Side-chain changes in a nanobody against an Amnibacterium BFN domain

The surface that this nanobody covered on its target, a BFN domain-containing protein from Amnibacterium, consisted of a helix, a neighbouring strand and nearby loops. It mixed aliphatic side chains with polar and charged ones.

Target sequence: MIPVEFERVDLRDGRGVIWLASSAQHDGAGFRLPVWVGDREAAVVQIAADGLRSARPLTIDLLQRVLHDFDLRLIDVAITAVQEGLLHAALTIEDGTRRRAVDCRPSDALALALRERAPIAVAPEVAHTAGVPLD

Starting nanobody sequence: EVQLVESGGGLVQPGGSLRLSCVGSGRIFNFMTVGWYRQAPGQEPEFLARITSNGGTKYADSVKGRFTISRDLAKSTVYLQMDYLKPEDTAVYYCNAEFRYIDLEAWGQGTQVTVSS

The two are predicted to dock like this:
Amino acid sequence: MIPVEFERVDLRDGRGVIWLASSAQHDGAGFRLPVWVGDREAAVVQIAADGLRSARPLTIDLLQRVLHDFDLRLIDVAITAVQEGLLHAALTIEDGTRRRAVDCRPSDALALALRERAPIAVAPEVAHTAGVPLD
Amino acid sequence: EVQLVESGGGLVQPGGSLRLSCVGSGRIFNFMTVGWYRQAPGQEPEFLARITSNGGTKYADSVKGRFTISRDLAKSTVYLQMDYLKPEDTAVYYCNAEFRYIDLEAWGQGTQVTVSS
Repeated sequence: MIPVEFERVDLRDGRGVIWLASSAQHDGAGFRLPVWVGDREAAVVQIAADGLRSARPLTIDLLQRVLHDFDLRLIDVAITAVQEGLLHAALTIEDGTRRRAVDCRPSDALALALRERAPIAVAPEVAHTAGVPLD
Repeated sequence: EVQLVESGGGLVQPGGSLRLSCVGSGRIFNFMTVGWYRQAPGQEPEFLARITSNGGTKYADSVKGRFTISRDLAKSTVYLQMDYLKPEDTAVYYCNAEFRYIDLEAWGQGTQVTVSS
């Protein structure tokens, strides 16, 4: 797994792209991963990145509350695969001593990671297939 | 909370121009629909212009052709260019931002525009 950081969200024609960038310590070259999402998903990620809360909790805030109320901890999130042009993501959740992977949409994983300040990683095959050079 | 700061108001002669700026906190501002309103003493608030996150614009008939709304996403800023200003344009000008899909709205504190010789 290759560590990445959330970089930004851009809007393009009613869609969004979430940019993830490899750390400066990656083998010199580095990469960026574009995560294409709908405008609503992009906005949720941007709200999380800005540290904002809405008057009515978003679904991701409900999930965060459930994790906390049941003493579960988000360990990390990962972009695990690209299949038929779609990115797949997973949460690693810890329940005391046990860890479980939970499949979810990339936008939900990224929003939760931003809310929780959890590490983000990308599978090497995803970086190879869908990554672009830094520049 | 999203915070908005207006600037660019002031005193100007009839026929002159001003450019108002609305700077929003956080990048979520770039996803919001931003509008300009004005209110003169003893008058009802008046809608002037709005711009969507995708760049779509709408203008009130009273200012069409004289006022132009625009945005700079890199600076999280929305502008109102006001040309051929008249004494009846004298008012406090307010920026509003709102985001559909959730209950997120913000208003600035206003900037005074005075058109007189």

Every structure described here, and every gain, loss or lack of change in affinity, was estimated by computation rather than measured. Residues are numbered sequentially along each chain, without an antibody numbering scheme.

In the starting binder's CDR1, Arg27 formed a salt bridge with target Asp10, Ile28 rested on the target helix, and Phe31 lay between helix and strand. From CDR3, Phe99 and Tyr101 met target Ala43 and Arg40, respectively.

The first variant combined F31G and N54D, and its predicted affinity was lower than that of the starting design. Binder Phe31 had nestled against target Val9, Leu11, Ala42 and Gln46, while Asn54 in CDR2 had only grazed target Asp13 and Gly14. The variant could not be placed reliably on the target. Losing the ring may have hurt, as may adding a negative charge near Asp13.

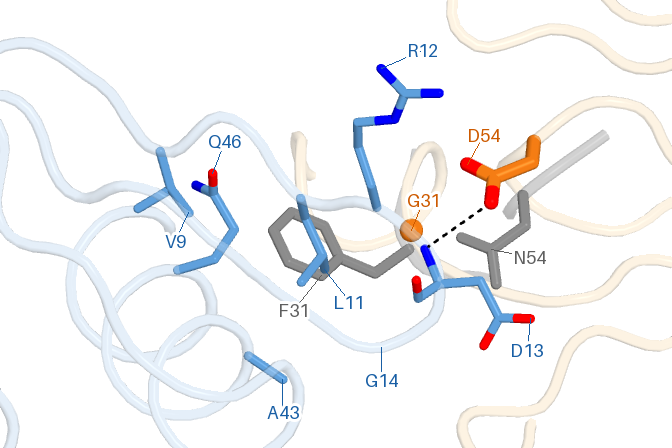
F31G and N54D are shown with the old side chains in gray, the new in orange, and target residues including Val9, Leu11 and Asp13 in blue. Each close-up shows one of several predicted models, with close polar atoms joined by dashes; the text goes by what most predictions agree on, which may be fewer bonds.

R27M with I28Y, both in CDR1, also gave lower predicted affinity. Besides its salt bridge, binder Arg27 had made a hydrogen bond to the backbone of target Val9, and binder Ile28 had leaned on target Gln46 and Ile47. No dependable binding arrangement emerged. Methionine cannot form a salt bridge and tyrosine needs more room than isoleucine, so either could have been responsible.

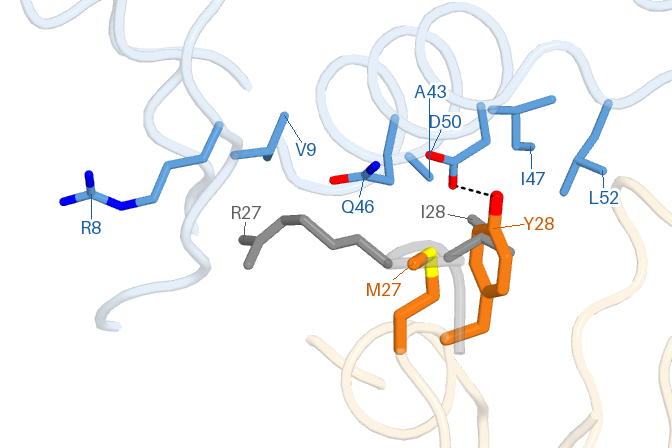
R27M and I28Y appear beside target Val9, Gln46, Ile47 and Asp50.

With S53K in CDR2, predicted affinity was higher. The short serine had scarcely reached target Leu11, whereas lysine lay against it and formed a salt bridge with target Asp39. Lysine's hydrocarbon stem and charged tip apparently suited this pairing of a nonpolar and an acidic neighbour. The variant became the best design so far.

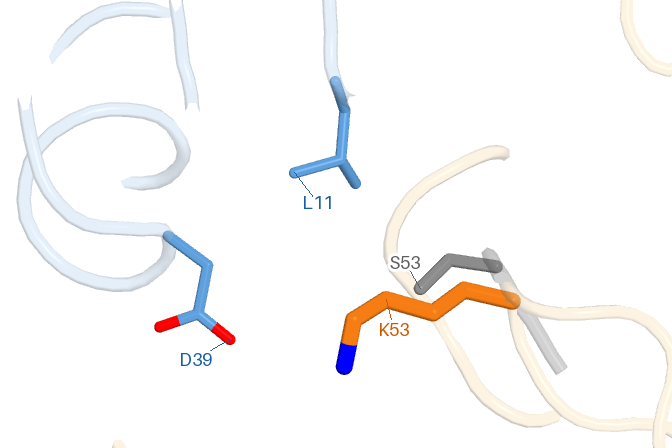
S53K is shown with target Leu11 and Asp39.

I102V in CDR3 left predicted affinity about the same. Both side chains contacted target Leu58, and binder Ile28 picked up a contact with target Leu52. Valine is smaller than isoleucine but still nonpolar and branched at the beta carbon, which may explain the tolerance. The binder kept Ile102.

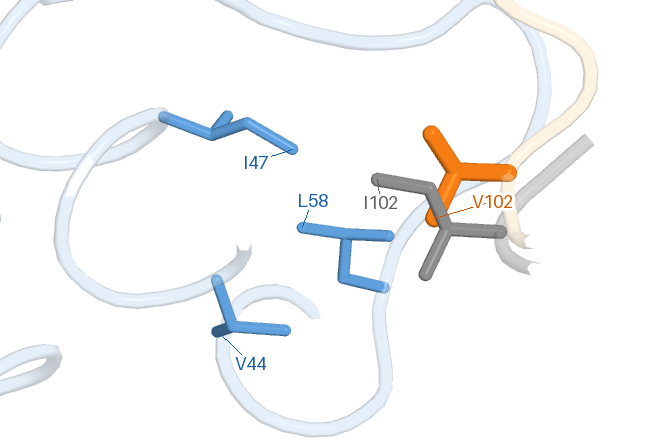
I102V is drawn with target Val44, Ile47 and Leu58.

The next variant paired N54I in CDR2 with D103Q in CDR3 and had higher predicted affinity. Where asparagine had only brushed target Asp13, isoleucine settled against target Gly14 and Asp39. Binder position 103 gave up a salt bridge with target Arg56 for a marginal contact with Ala55. The nanobody also shifted, bringing its Ile28, Phe99 and Tyr101 against target Leu52, Ile47 and Leu58, respectively, while its Arg27 left target Gln46 and Asp50. Added nonpolar contact plausibly outweighed the lost ion pair, and both substitutions were carried forward.

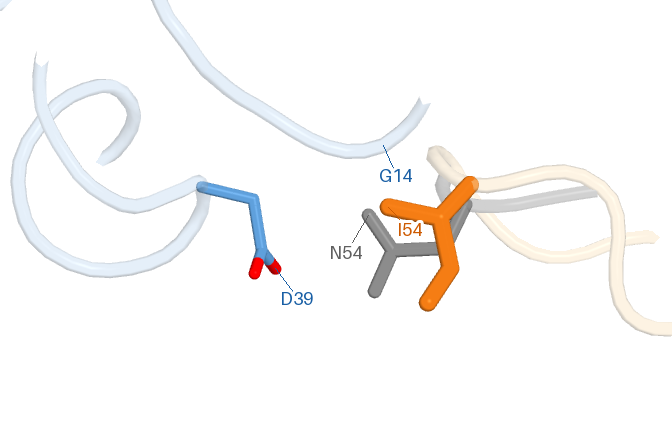
N54I is shown near target Gly14 and Asp39, with the old binder overlaid on the new pose.

Y101L and L104M, made together in CDR3, produced higher predicted affinity and were both retained. Leucine preserved the tyrosine's contact with target Leu58, and methionine rested on target Leu52, which binder Leu104 had hardly reached. Binder Gln103 also gained a hydrogen bond to target Ser54. Methionine's longer, flexible chain may have helped, although neither substitution was tested alone.

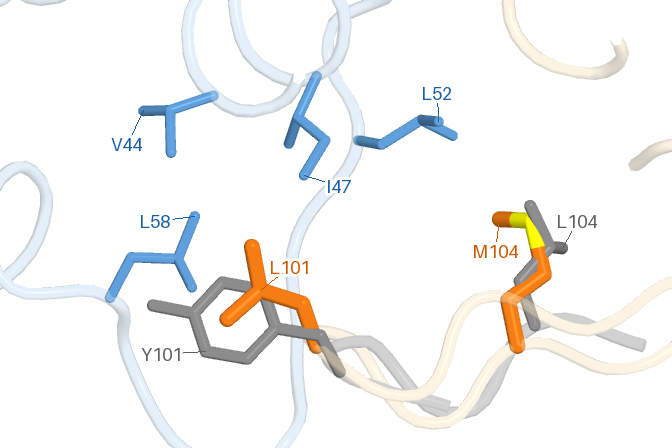
Y101L and L104M appear with target Val44, Ile47, Leu52 and Leu58.

After F99L in CDR3, predicted affinity was higher again. Phenylalanine had contacted target Ala43 and Ile47, while leucine kept only Ile47, and binder Leu101 lost its contact with target Leu58. These contacts did not explain the gain. Leu99 joined the best design so far.

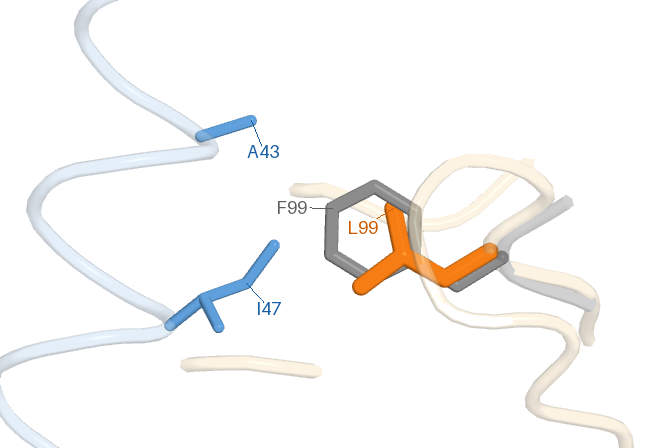
F99L is shown beside target Ala43 and Ile47.

I102T made predicted affinity far lower. By this stage binder Ile102 sat among target Ile47, Leu52, Ser54 and Leu58, and threonine held on to only Ser54 and Leu58. Elsewhere, binder Ile54 came away from target Gly14 and Asp39, and binder Leu99 from target Ile47. Threonine resembles valine in shape, so its hydroxyl was the likely problem in this largely nonpolar patch, though valine had been tried in an earlier design.

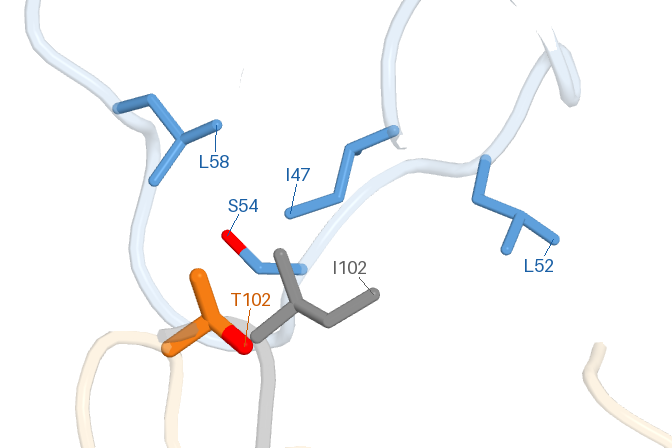
I102T is drawn with target Ile47, Leu52, Ser54 and Leu58.

For F31L combined with I102L, predicted affinity was much lower. Binder Leu31 kept target Leu11, Ala43 and Gln46 but lost Val9 and Ala42. Binder Leu102 exchanged target Ile47, Leu52 and Ser54 for Arg40, Ala43 and Val44. The whole nanobody moved, and its Arg27 lost the hydrogen bond to target Val9. Both substitutions preserved nonpolar character, suggesting that shape mattered at one or both positions.

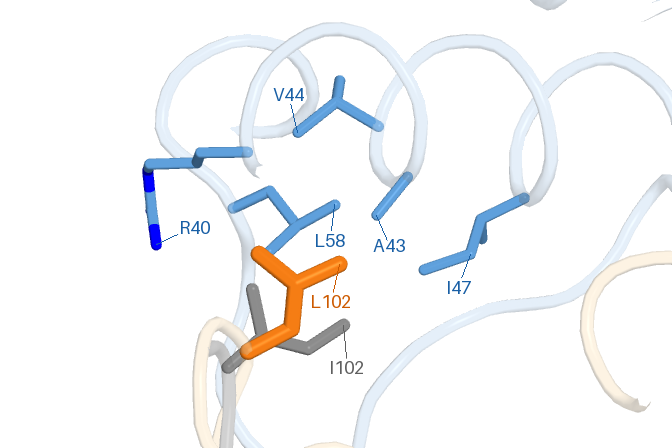
I102L is shown with target Arg40, Ala43, Val44, Ile47 and Leu58, with the old binder superimposed on the new pose.

A variant carrying K53V and M104Y had far lower predicted affinity. Valine could not replace the lysine's salt bridge with target Asp39 and only skimmed target Leu11, while neighbouring binder Ile54 lost its hold on target Gly14 and Asp39. Tyrosine made just glancing contact with target Leu52 and Arg53, where methionine had lain against Leu52. Either loss could have contributed.

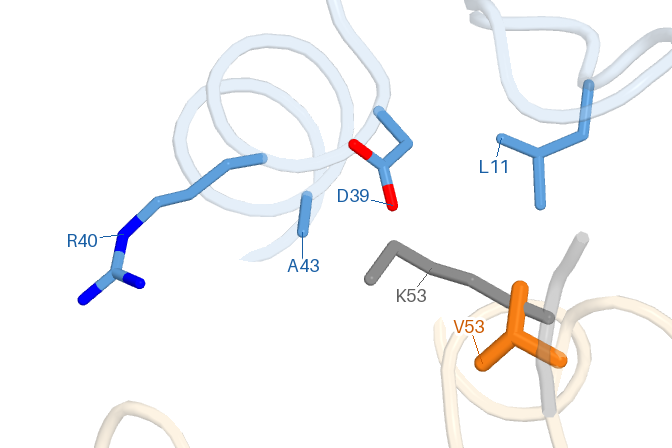
K53V appears with target Leu11, Asp39, Arg40 and Ala43.

F31D alone resulted in much lower predicted affinity. The binder's ring had spanned target Val9, Leu11, Ala42, Ala43 and Gln46, and with aspartate the modelling settled on no trustworthy complex. A short, charged side chain would probably leave this nonpolar site underfilled and be costly to withdraw from water.

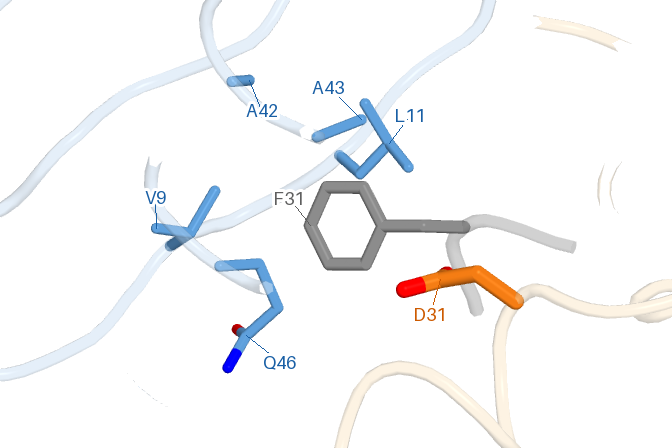
F31D is shown among target Val9, Leu11, Ala42, Ala43 and Gln46.

When F31Y was paired with L99F, predicted affinity was far lower. Tyrosine kept most of the ring's contacts but hydrogen-bonded to the backbone of target Val9 instead of resting against that residue. Binder Phe99 contacted target Ile47, as leucine had. Undoing the favorable F99L probably contributed, but the contacts gave little reason for so large a drop.

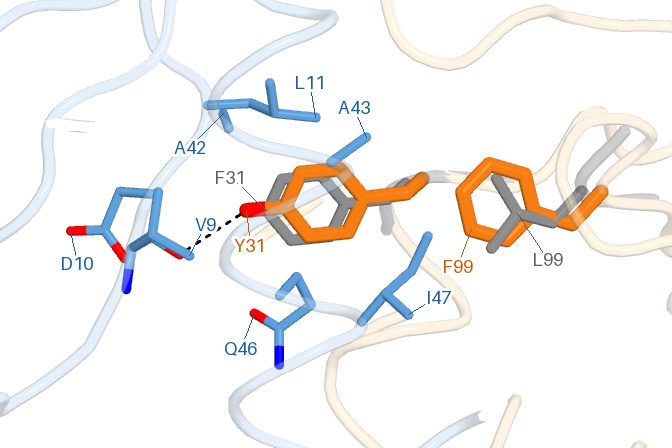
F31Y and L99F are drawn with target residues including Val9, Leu11, Gln46 and Ile47.

F31Y with M104S likewise gave much lower predicted affinity. Tyrosine again bonded to the backbone of target Val9, while serine lost the methionine's contact with target Leu52 and found no lasting replacement. Both variants containing Tyr31 fared poorly, hinting that its hydroxyl was unwelcome despite the hydrogen bond, but each carried another substitution that could have been responsible.

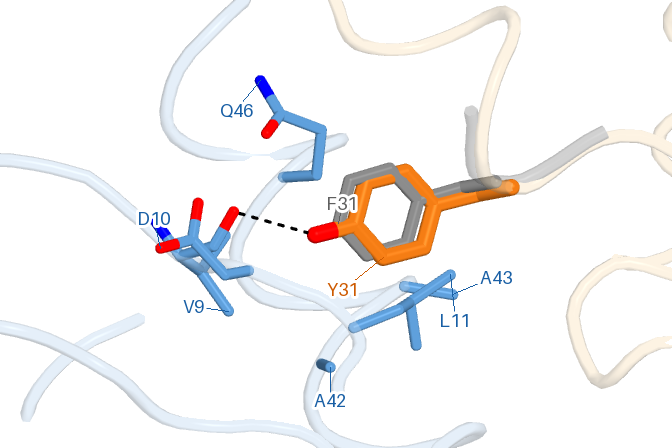
F31Y appears beside target Val9, Leu11, Ala42, Ala43 and Gln46.

With I102W, predicted affinity was far lower. Tryptophan kept target Ile47 and Leu58 and reached Arg40, Ala43 and Val44, but left Leu52 and Ser54. As with threonine, binder Ile54 and Leu99 lost their contacts. The bulky ring seems to have found new partners at the expense of the fit elsewhere.

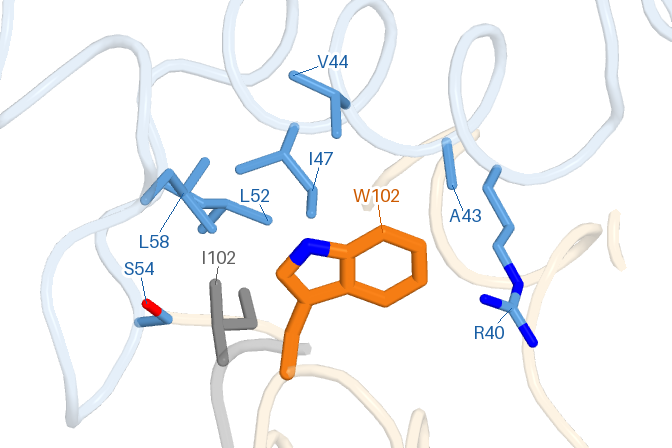
I102W is shown with target Arg40, Val44, Ile47, Leu52 and Leu58.

Q103D restored the starting residue at that position, and predicted affinity was essentially unchanged. Glutamine had been in light contact with target Ser54 and Arg56, and aspartate only brushed Ser54, without recovering its earlier salt bridge. This suggested that N54I had driven the gain it shared with D103Q, although the design had changed since. The binder kept Gln103.

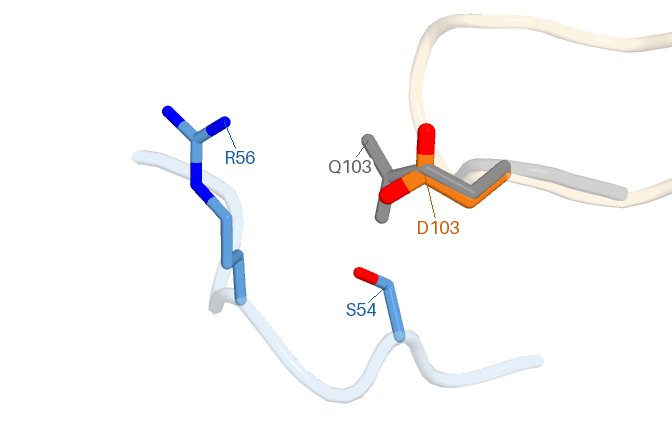
Q103D is drawn near target Ser54 and Arg56.

The best design overall was the one reached with F99L, carrying S53K, N54I, F99L, Y101L, D103Q and L104M. Its predicted affinity was far higher than that of the starting nanobody, and its interface was modelled with confidence.

Final nanobody sequence: EVQLVESGGGLVQPGGSLRLSCVGSGRIFNFMTVGWYRQAPGQEPEFLARITKIGGTKYADSVKGRFTISRDLAKSTVYLQMDYLKPEDTAVYYCNAELRLIQMEAWGQGTQVTVSS

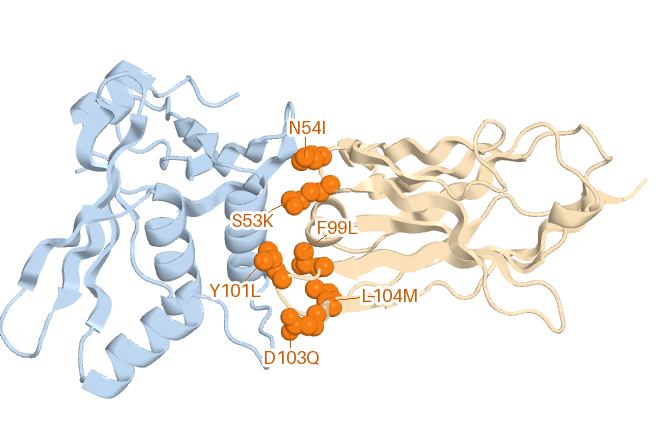
The whole final complex is shown with the target in pale blue, the binder in pale orange and the side chains that differ from the start as orange spheres.

Against this target, the predictions favored a binder anchored by Phe31, between the target's strand and helix, and by Ile102, against target Ile47, Leu52 and Leu58. In CDR2 they favored lysine at 53, reaching both Leu11 and Asp39 on the target, and probably a nonpolar residue at 54. In CDR3, leucine was preferred to phenylalanine at 99, Leu101 and Met104 were favored as a pair, and 103 accepted glutamine or aspartate. Binder Arg27 and Ile28 appeared worth keeping, although they were only changed together.

The predictions argued against aspartate at binder position 31 and against a polar or very bulky side chain at 102. With less certainty, because the substitutions came in pairs, they also discouraged glycine, leucine or tyrosine at 31, valine at 53, and serine or tyrosine at 104. Overall, they favored closely fitting nonpolar side chains, flanked by positive charges facing target Asp10 and Asp39.